Student: What surface of the target does this nanobody cover?

Tutor: The target is the bacterial UPF0225 protein F6R98_18180, and the modelled site spans a face of strands with adjoining helices and loops. All structures and outcomes here are computed, and none is measured.

Student: Here is the target: MSSSPCPCGSGKKFSDCCGRYLDGGEYADDAERLMRSRYSAYTLRREDYLLATWYVSTRPAALHLEETDIHTRWLGLNVKRYYCNPLQPDRAEVEFVARYKNGGGRAHRLHEISHFVREQDRWFYVDGETDND

And the starting nanobody: EVQLVESGGGLVQPGGSLRLSCAASGFNIGVSYMSWVRQAPGKGLEWVSYIFYFWGEINYADSVKGRFTISRDNSKNTLYLQMNSLRAEDTASYYCARSLRRGGPFDVWGQGTLVTVSS

Predicted structure:
Amino acid sequence: MSSSPCPCGSGKKFSDCCGRYLDGGEYADDAERLMRSRYSAYTLRREDYLLATWYVSTRPAALHLEETDIHTRWLGLNVKRYYCNPLQPDRAEVEFVARYKNGGGRAHRLHEISHFVREQDRWFYVDGETDND
Amino acid sequence: EVQLVESGGGLVQPGGSLRLSCAASGFNIGVSYMSWVRQAPGKGLEWVSYIFYFWGEINYADSVKGRFTISRDNSKNTLYLQMNSLRAEDTASYYCARSLRRGGPFDVWGQGTLVTVSS
Repeated sequence: MSSSPCPCGSGKKFSDCCGRYLDGGEYADDAERLMRSRYSAYTLRREDYLLATWYVSTRPAALHLEETDIHTRWLGLNVKRYYCNPLQPDRAEVEFVARYKNGGGRAHRLHEISHFVREQDRWFYVDGETDND
Repeated sequence: EVQLVESGGGLVQPGGSLRLSCAASGFNIGVSYMSWVRQAPGKGLEWVSYIFYFWGEINYADSVKGRFTISRDNSKNTLYLQMNSLRAEDTASYYCARSLRRGGPFDVWGQGTLVTVSS
């Protein structure tokens, strides 16, 4: 795990990237790092981390990861844009594409713009918009 | 073309069960926010449940928690609502709907399927 490439596609070792947040107790210091860490958490089935970094008003009671992903092969993450309005420094957006397969079928893509808020110096995922037509 | 078609509604006694289906075409329901929304006769729309399958998100309105279960079949691109312990107040037209965000706005709607709960 520690010497493996980070699932988020940063090019860094997991322990020097998303592992700092998932296992090392550090908080992500911007929304892009949080989004990358949440992607890594999905690939590693870290429900605890996903719920802990989810904004309270939009947080589900639990996730149903086991229903979706026993055969999912994660093909990568490509971060397209990071946006933070300087007049609203506690809000940010990250646009990305995640690719995956279920079994031997075709690759699929999820294109999302995710919204984040910062409260008490911590970033949280709020919700997202998808374009998958 | 993007379409949603509901089925499975009908007449059922209080305490009974029904399973609604929503067949989707033209998009992948597994990476969309999919909701069930209902409208009782003469009333406004009431959101019931949503699922975003890819991220494992599922949520329910308080009025249906523990009685209704949203699910889907990826191979059939079909959304389901299992409704148990039905009550008279569950009588409504049930719609499946797609949104790009949780909770709406909804950009694709089905035609609806009527559920009547009465003795």

Numbering is sequential along each chain, not by an antibody scheme. Each design changes the template, the best nanobody so far. Is G26M with S32G an upgrade?

Tutor: No, it's a predicted downgrade. Both sit in CDR1, the first binding loop, where moving a glycine could alter flexibility. Neither this design nor the start has a reliable pose, so contacts can't explain it.

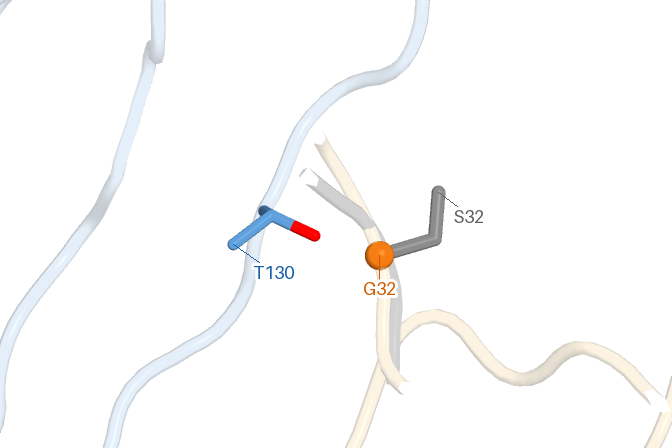
S32G near target T130, with the old side chain gray, the new orange and the target blue. Each close-up shows one of several predicted models, with close polar atoms joined by dashes; only those that persist from model to model count as bonds in the text.

Student: Would R101H, in CDR3, compromise the binder's hold?

Tutor: Yes, the prediction is a looser hold. Histidine is shorter than arginine and mostly uncharged, but the placement is too uncertain to identify a lost contact.

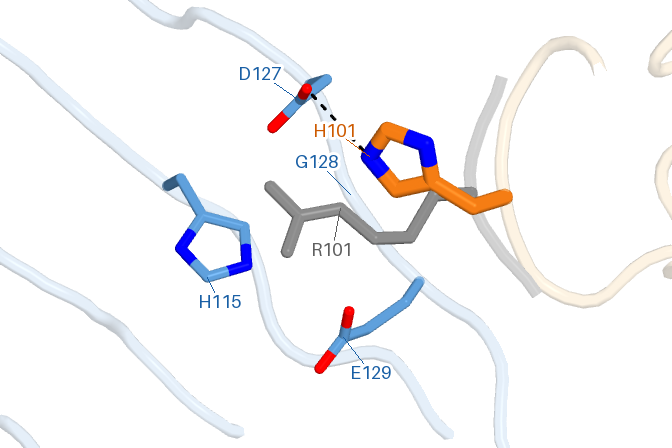
R101H near target H115, D127, G128 and E129.

Student: True or false: with W55V, in CDR2, it no longer binds as well.

Tutor: True, it is expected to bind less well. Valine offers much less surface than tryptophan, which may matter, though neither version docks convincingly.

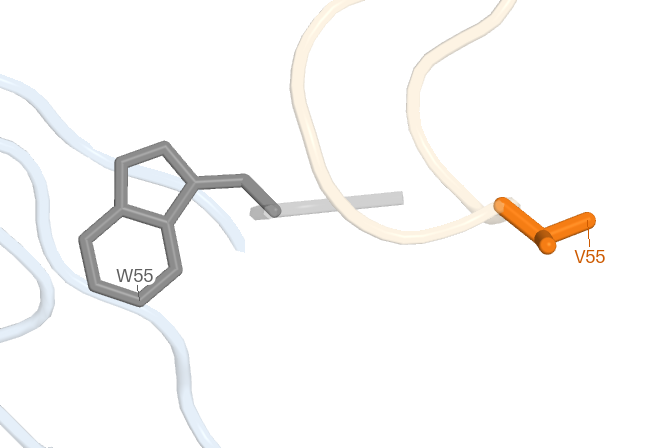
W55V, with the old binder laid onto the new pose and no target residue close enough to draw.

Student: Is it a worse binder after Y53S and R101S?

Tutor: No, predicted binding is about the same, and the template stays. Small serines replace a CDR2 ring and a CDR3 charge, still without a trustworthy pose to interpret.

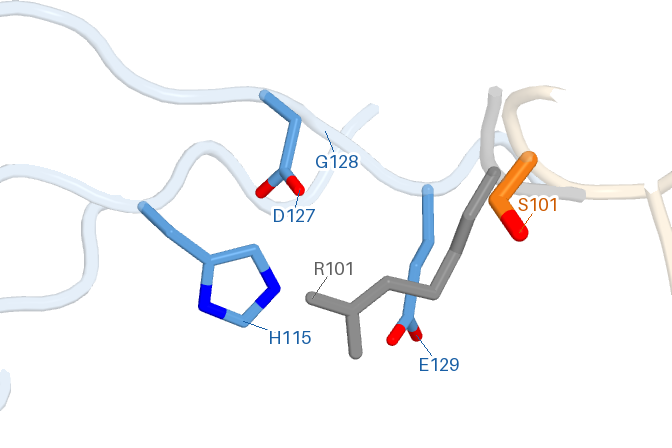
R101S near target H115, D127, G128 and E129.

Student: How would R101Y change the interaction?

Tutor: It would weaken it, as modelled. Both rings tried here fare poorly, while serine, alongside Y53S, is tolerated. Perhaps rigid bulk fits badly, but no dependable contacts confirm that.

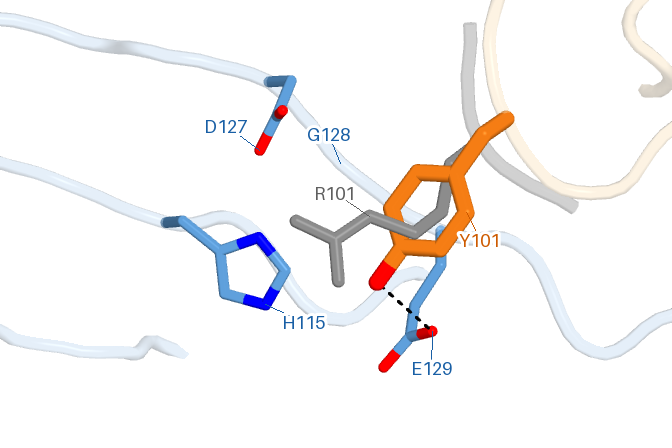
R101Y near target H115, D127, G128 and E129.

Student: Which direction does binding move with E57M?

Tutor: Upward in the prediction, so this becomes the template. A credible pose emerges, with M57 in CDR2 resting against target W54. A flexible, nonpolar side chain plausibly suits that ring better than glutamate, whose charge is costly to bury.

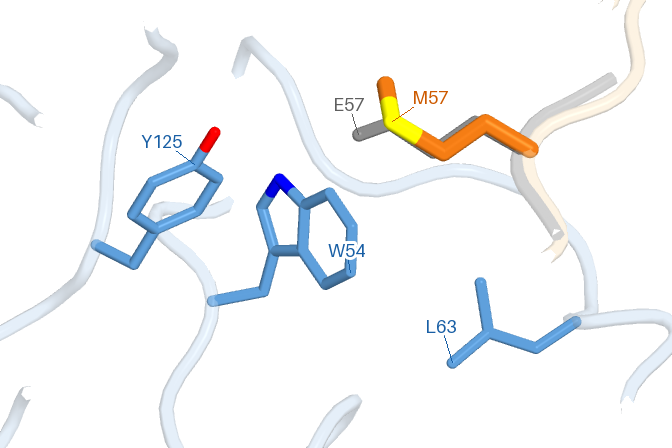
E57M near target W54, L63 and Y125.

Student: Is F52I with R101Y an upgrade over this template?

Tutor: No, it's a large predicted downgrade, and the pose becomes uncertain. In the template, CDR2's F52 lies against target L110 and T130, while R101 forms salt bridges with target D127 and E129. Isoleucine lacks the flat ring and tyrosine the charge; either loss could matter.

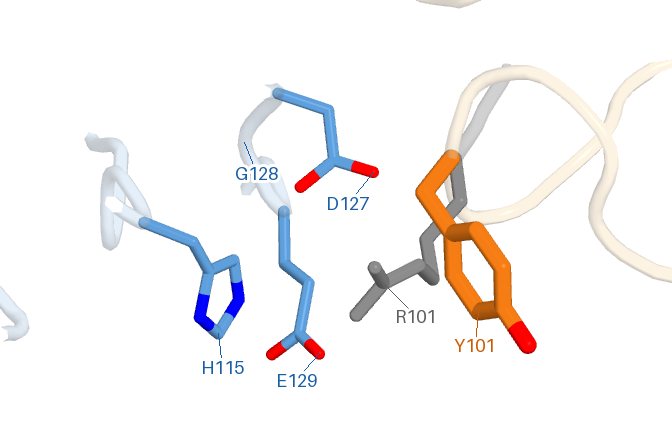
R101Y near target H115, D127, G128 and E129.

Student: Would V31A with W55I compromise the hold?

Tutor: Yes, severely, by the prediction. The template's V31 touches target Y100 and L110. Its W55 nestles among target Y42, W74, F96 and L110 and hydrogen-bonds to target E112. Smaller side chains probably underfill this patch, and isoleucine cannot replace that bond. No clear pose remains.

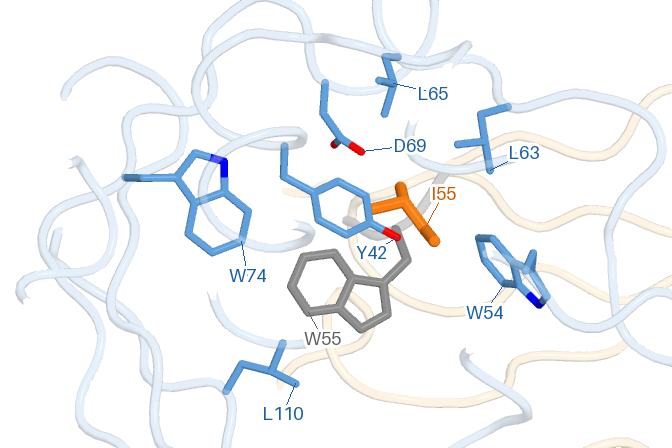
W55I near target Y42, W54, W74 and L110.

Student: True or false: with V31S and I58V, it no longer binds as well.

Tutor: True, computed binding falls, and the placement is unsettled. Serine puts a polar group where valine meets target Y100 and L110, while I58V shortens the CDR2 side chain touching target H64. Their effects can't be separated.

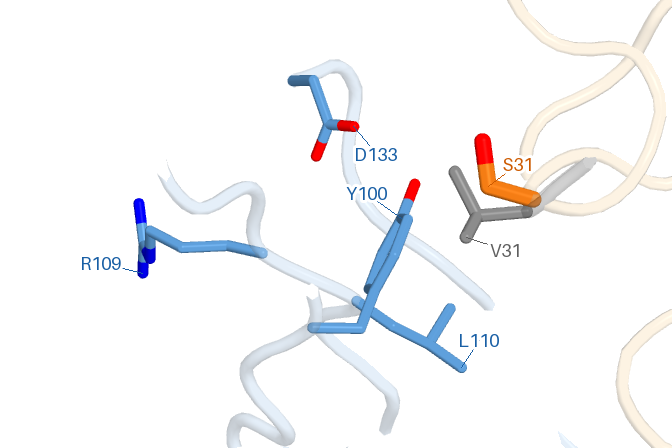
V31S near target Y100, R109, L110 and D133.

Student: Is it a worse binder after R98N and R102Q?

Tutor: Yes, it is predicted to bind far worse. In the template's CDR3, R98 touches target N132 and pairs with target D133, while R102 touches target T58. The new design has no dependable pose, perhaps because neutral amides complement this acidic region poorly.

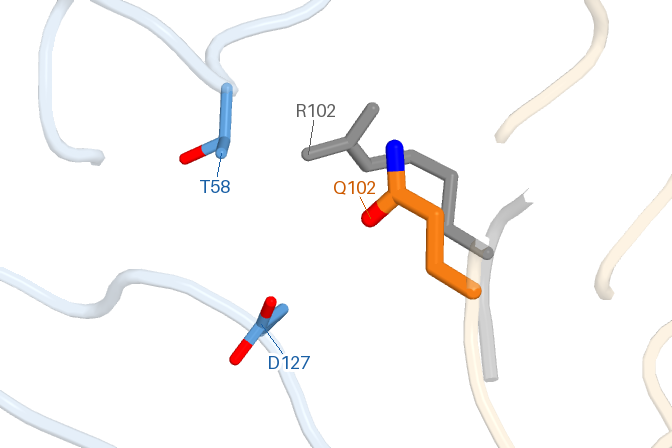
R102Q near target T58 and D127.

Student: How would M57Y change the interaction?

Tutor: It would be expected to weaken it. Methionine's contact with target W54 gives way to an uncertain pose. With glutamate also poorer here, the spot seems to favor a slim, nonpolar chain over a charge or a rigid ring.

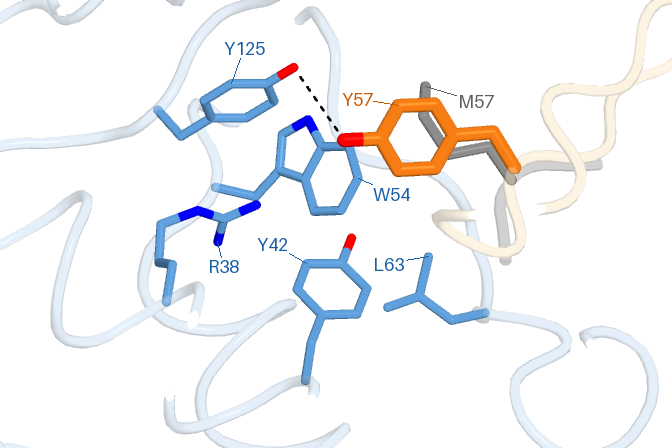
M57Y near target R38, Y42, W54, L63 and Y125.

Student: Which direction does binding move with S32M and I58R?

Tutor: Sharply downward, as computed, leaving no reliable pose. Methionine lacks the hydroxyl with which S32 bonds to target N132, and arginine puts a long, charged chain where I58 meets target H64. Either could be responsible.

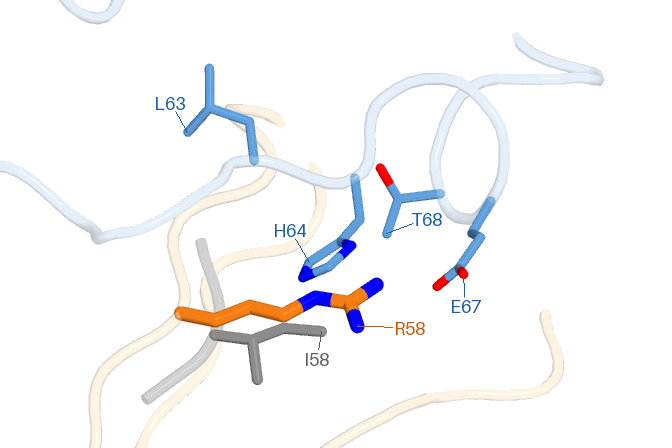
I58R near target L63, H64, E67 and T68.

Student: Is N28T with V31F an upgrade?

Tutor: No, it's a steep predicted downgrade, without a convincing pose. In CDR1, threonine may miss N28's hydrogen bond to target Y100, and phenylalanine may crowd target Y100 and L110. Both smaller and larger replacements for V31 accompany losses, suggesting a snug fit, although none is tried alone.

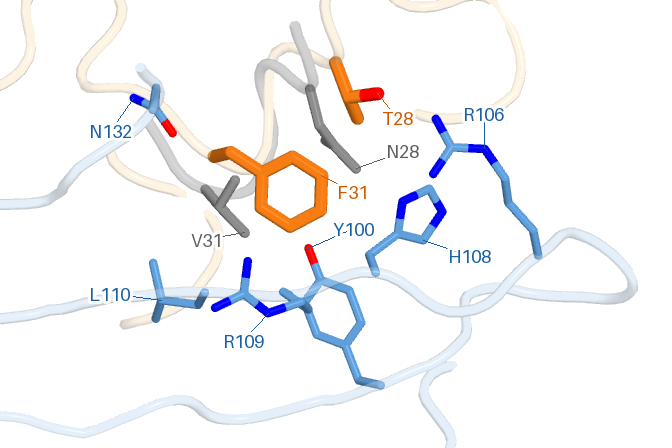
V31F and N28T near target Y100, H108, L110 and N132.

Student: Would S32Y compromise the hold?

Tutor: Unlikely; the modelled hold stays about the same, so the template is kept. Serine bonds to target N132, whereas tyrosine leans on it and bonds to the backbone of target N132 and D133 and to D133's side chain. Binder V31 and L100 gain contacts too. These additions bring no clear benefit, for reasons the contacts don't reveal.

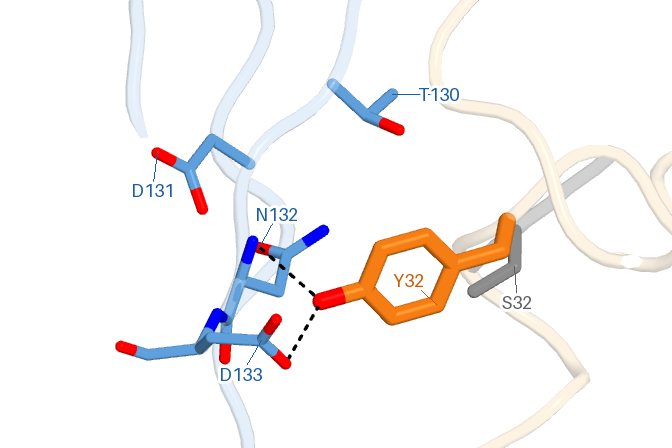
S32Y near target T130, D131, N132 and D133.

Student: True or false: with N28D and L100K, it no longer binds as well.

Tutor: False; it is predicted to bind better, and both changes join E57M in the template. Binder D28 keeps the hydrogen bond to target Y100, and K100 in CDR3 keeps the backbone pairing with target T130. Binder V31 gains a backbone bond to target N132, and R102 meets target D127, but R101's bridge to that aspartate and the contacts with target H64 disappear. Lysine may suit the acidic surroundings, though neither change can claim the credit alone.

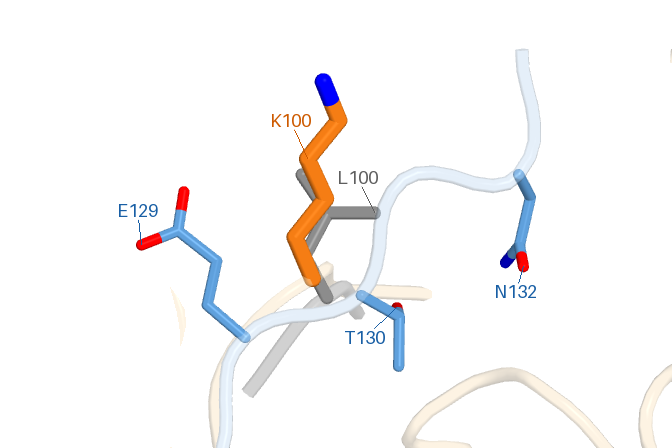
L100K near target E129, T130 and N132.

Student: Is it a worse binder after G30W and S32Y?

Tutor: No, computed binding improves, and both CDR1 changes are kept. G30 has no lasting contact, whereas W30 spreads against target Y100, N102 and H108. S32 only grazes target T130, whereas Y32 hydrogen-bonds to target D133.

The pose also shifts. Binder D28 switches its bond from target Y100 to H108, F54 reaches target A98, and G56 regains its backbone bond with target H64. Binder V31 leaves target Y100, and Y33 loses its bond to target G128. Tryptophan's broad surface is a tempting explanation, since S32Y alone is neutral on the earlier template, but G30W is never isolated.

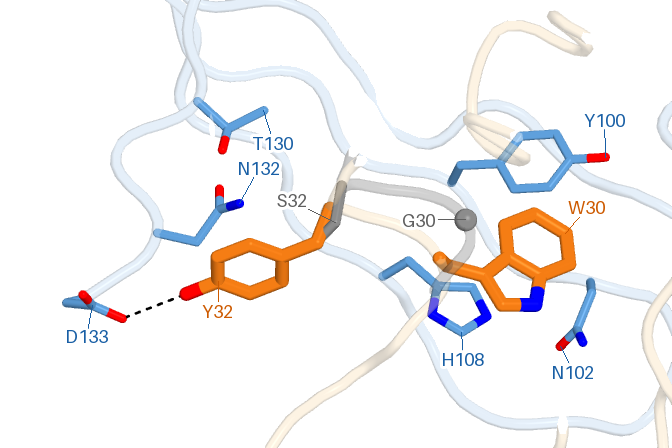
S32Y and G30W near target Y100, N102, H108 and D133.

Student: Which design is best overall?

Tutor: The one carrying N28D, G30W, S32Y, E57M and L100K. It is predicted to bind far better than the start, with moderate confidence in its interface: EVQLVESGGGLVQPGGSLRLSCAASGFDIWVYYMSWVRQAPGKGLEWVSYIFYFWGMINYADSVKGRFTISRDNSKNTLYLQMNSLRAEDTASYYCARSKRRGGPFDVWGQGTLVTVSS

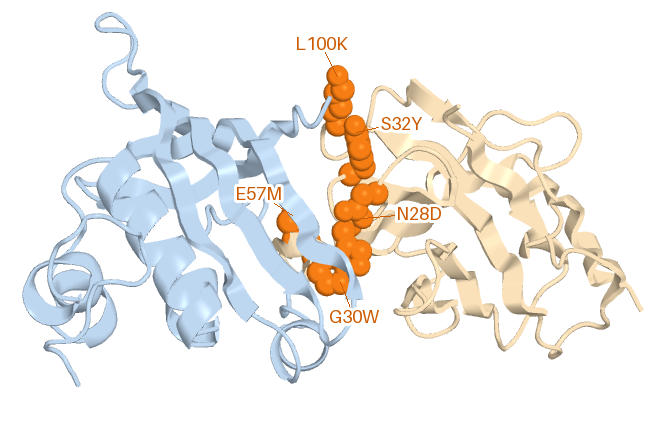
The final complex, with the target pale blue, the binder pale orange and changed side chains as orange spheres.

Student: What does this target want from a binder?

Tutor: The predictions favor an aromatic CDR2 core, with F52, F54 and W55 around target L110, and a flexible, nonpolar M57 against target W54. In CDR1 they favor a broad ring at 30, a compact valine at 31, and hydrogen-bonding side chains at 28 and 32. In CDR3 they favor positive charge, with R101 and R102 pairing with target E129 and D127, beside K100's backbone bond to target T130.

They disfavor shrinking binder W55, rings at 101, and glutamate or tyrosine at 57. Replacing V31, F52 or I58, or neutralizing R98 and R102, also looks risky, though that evidence comes only from paired changes.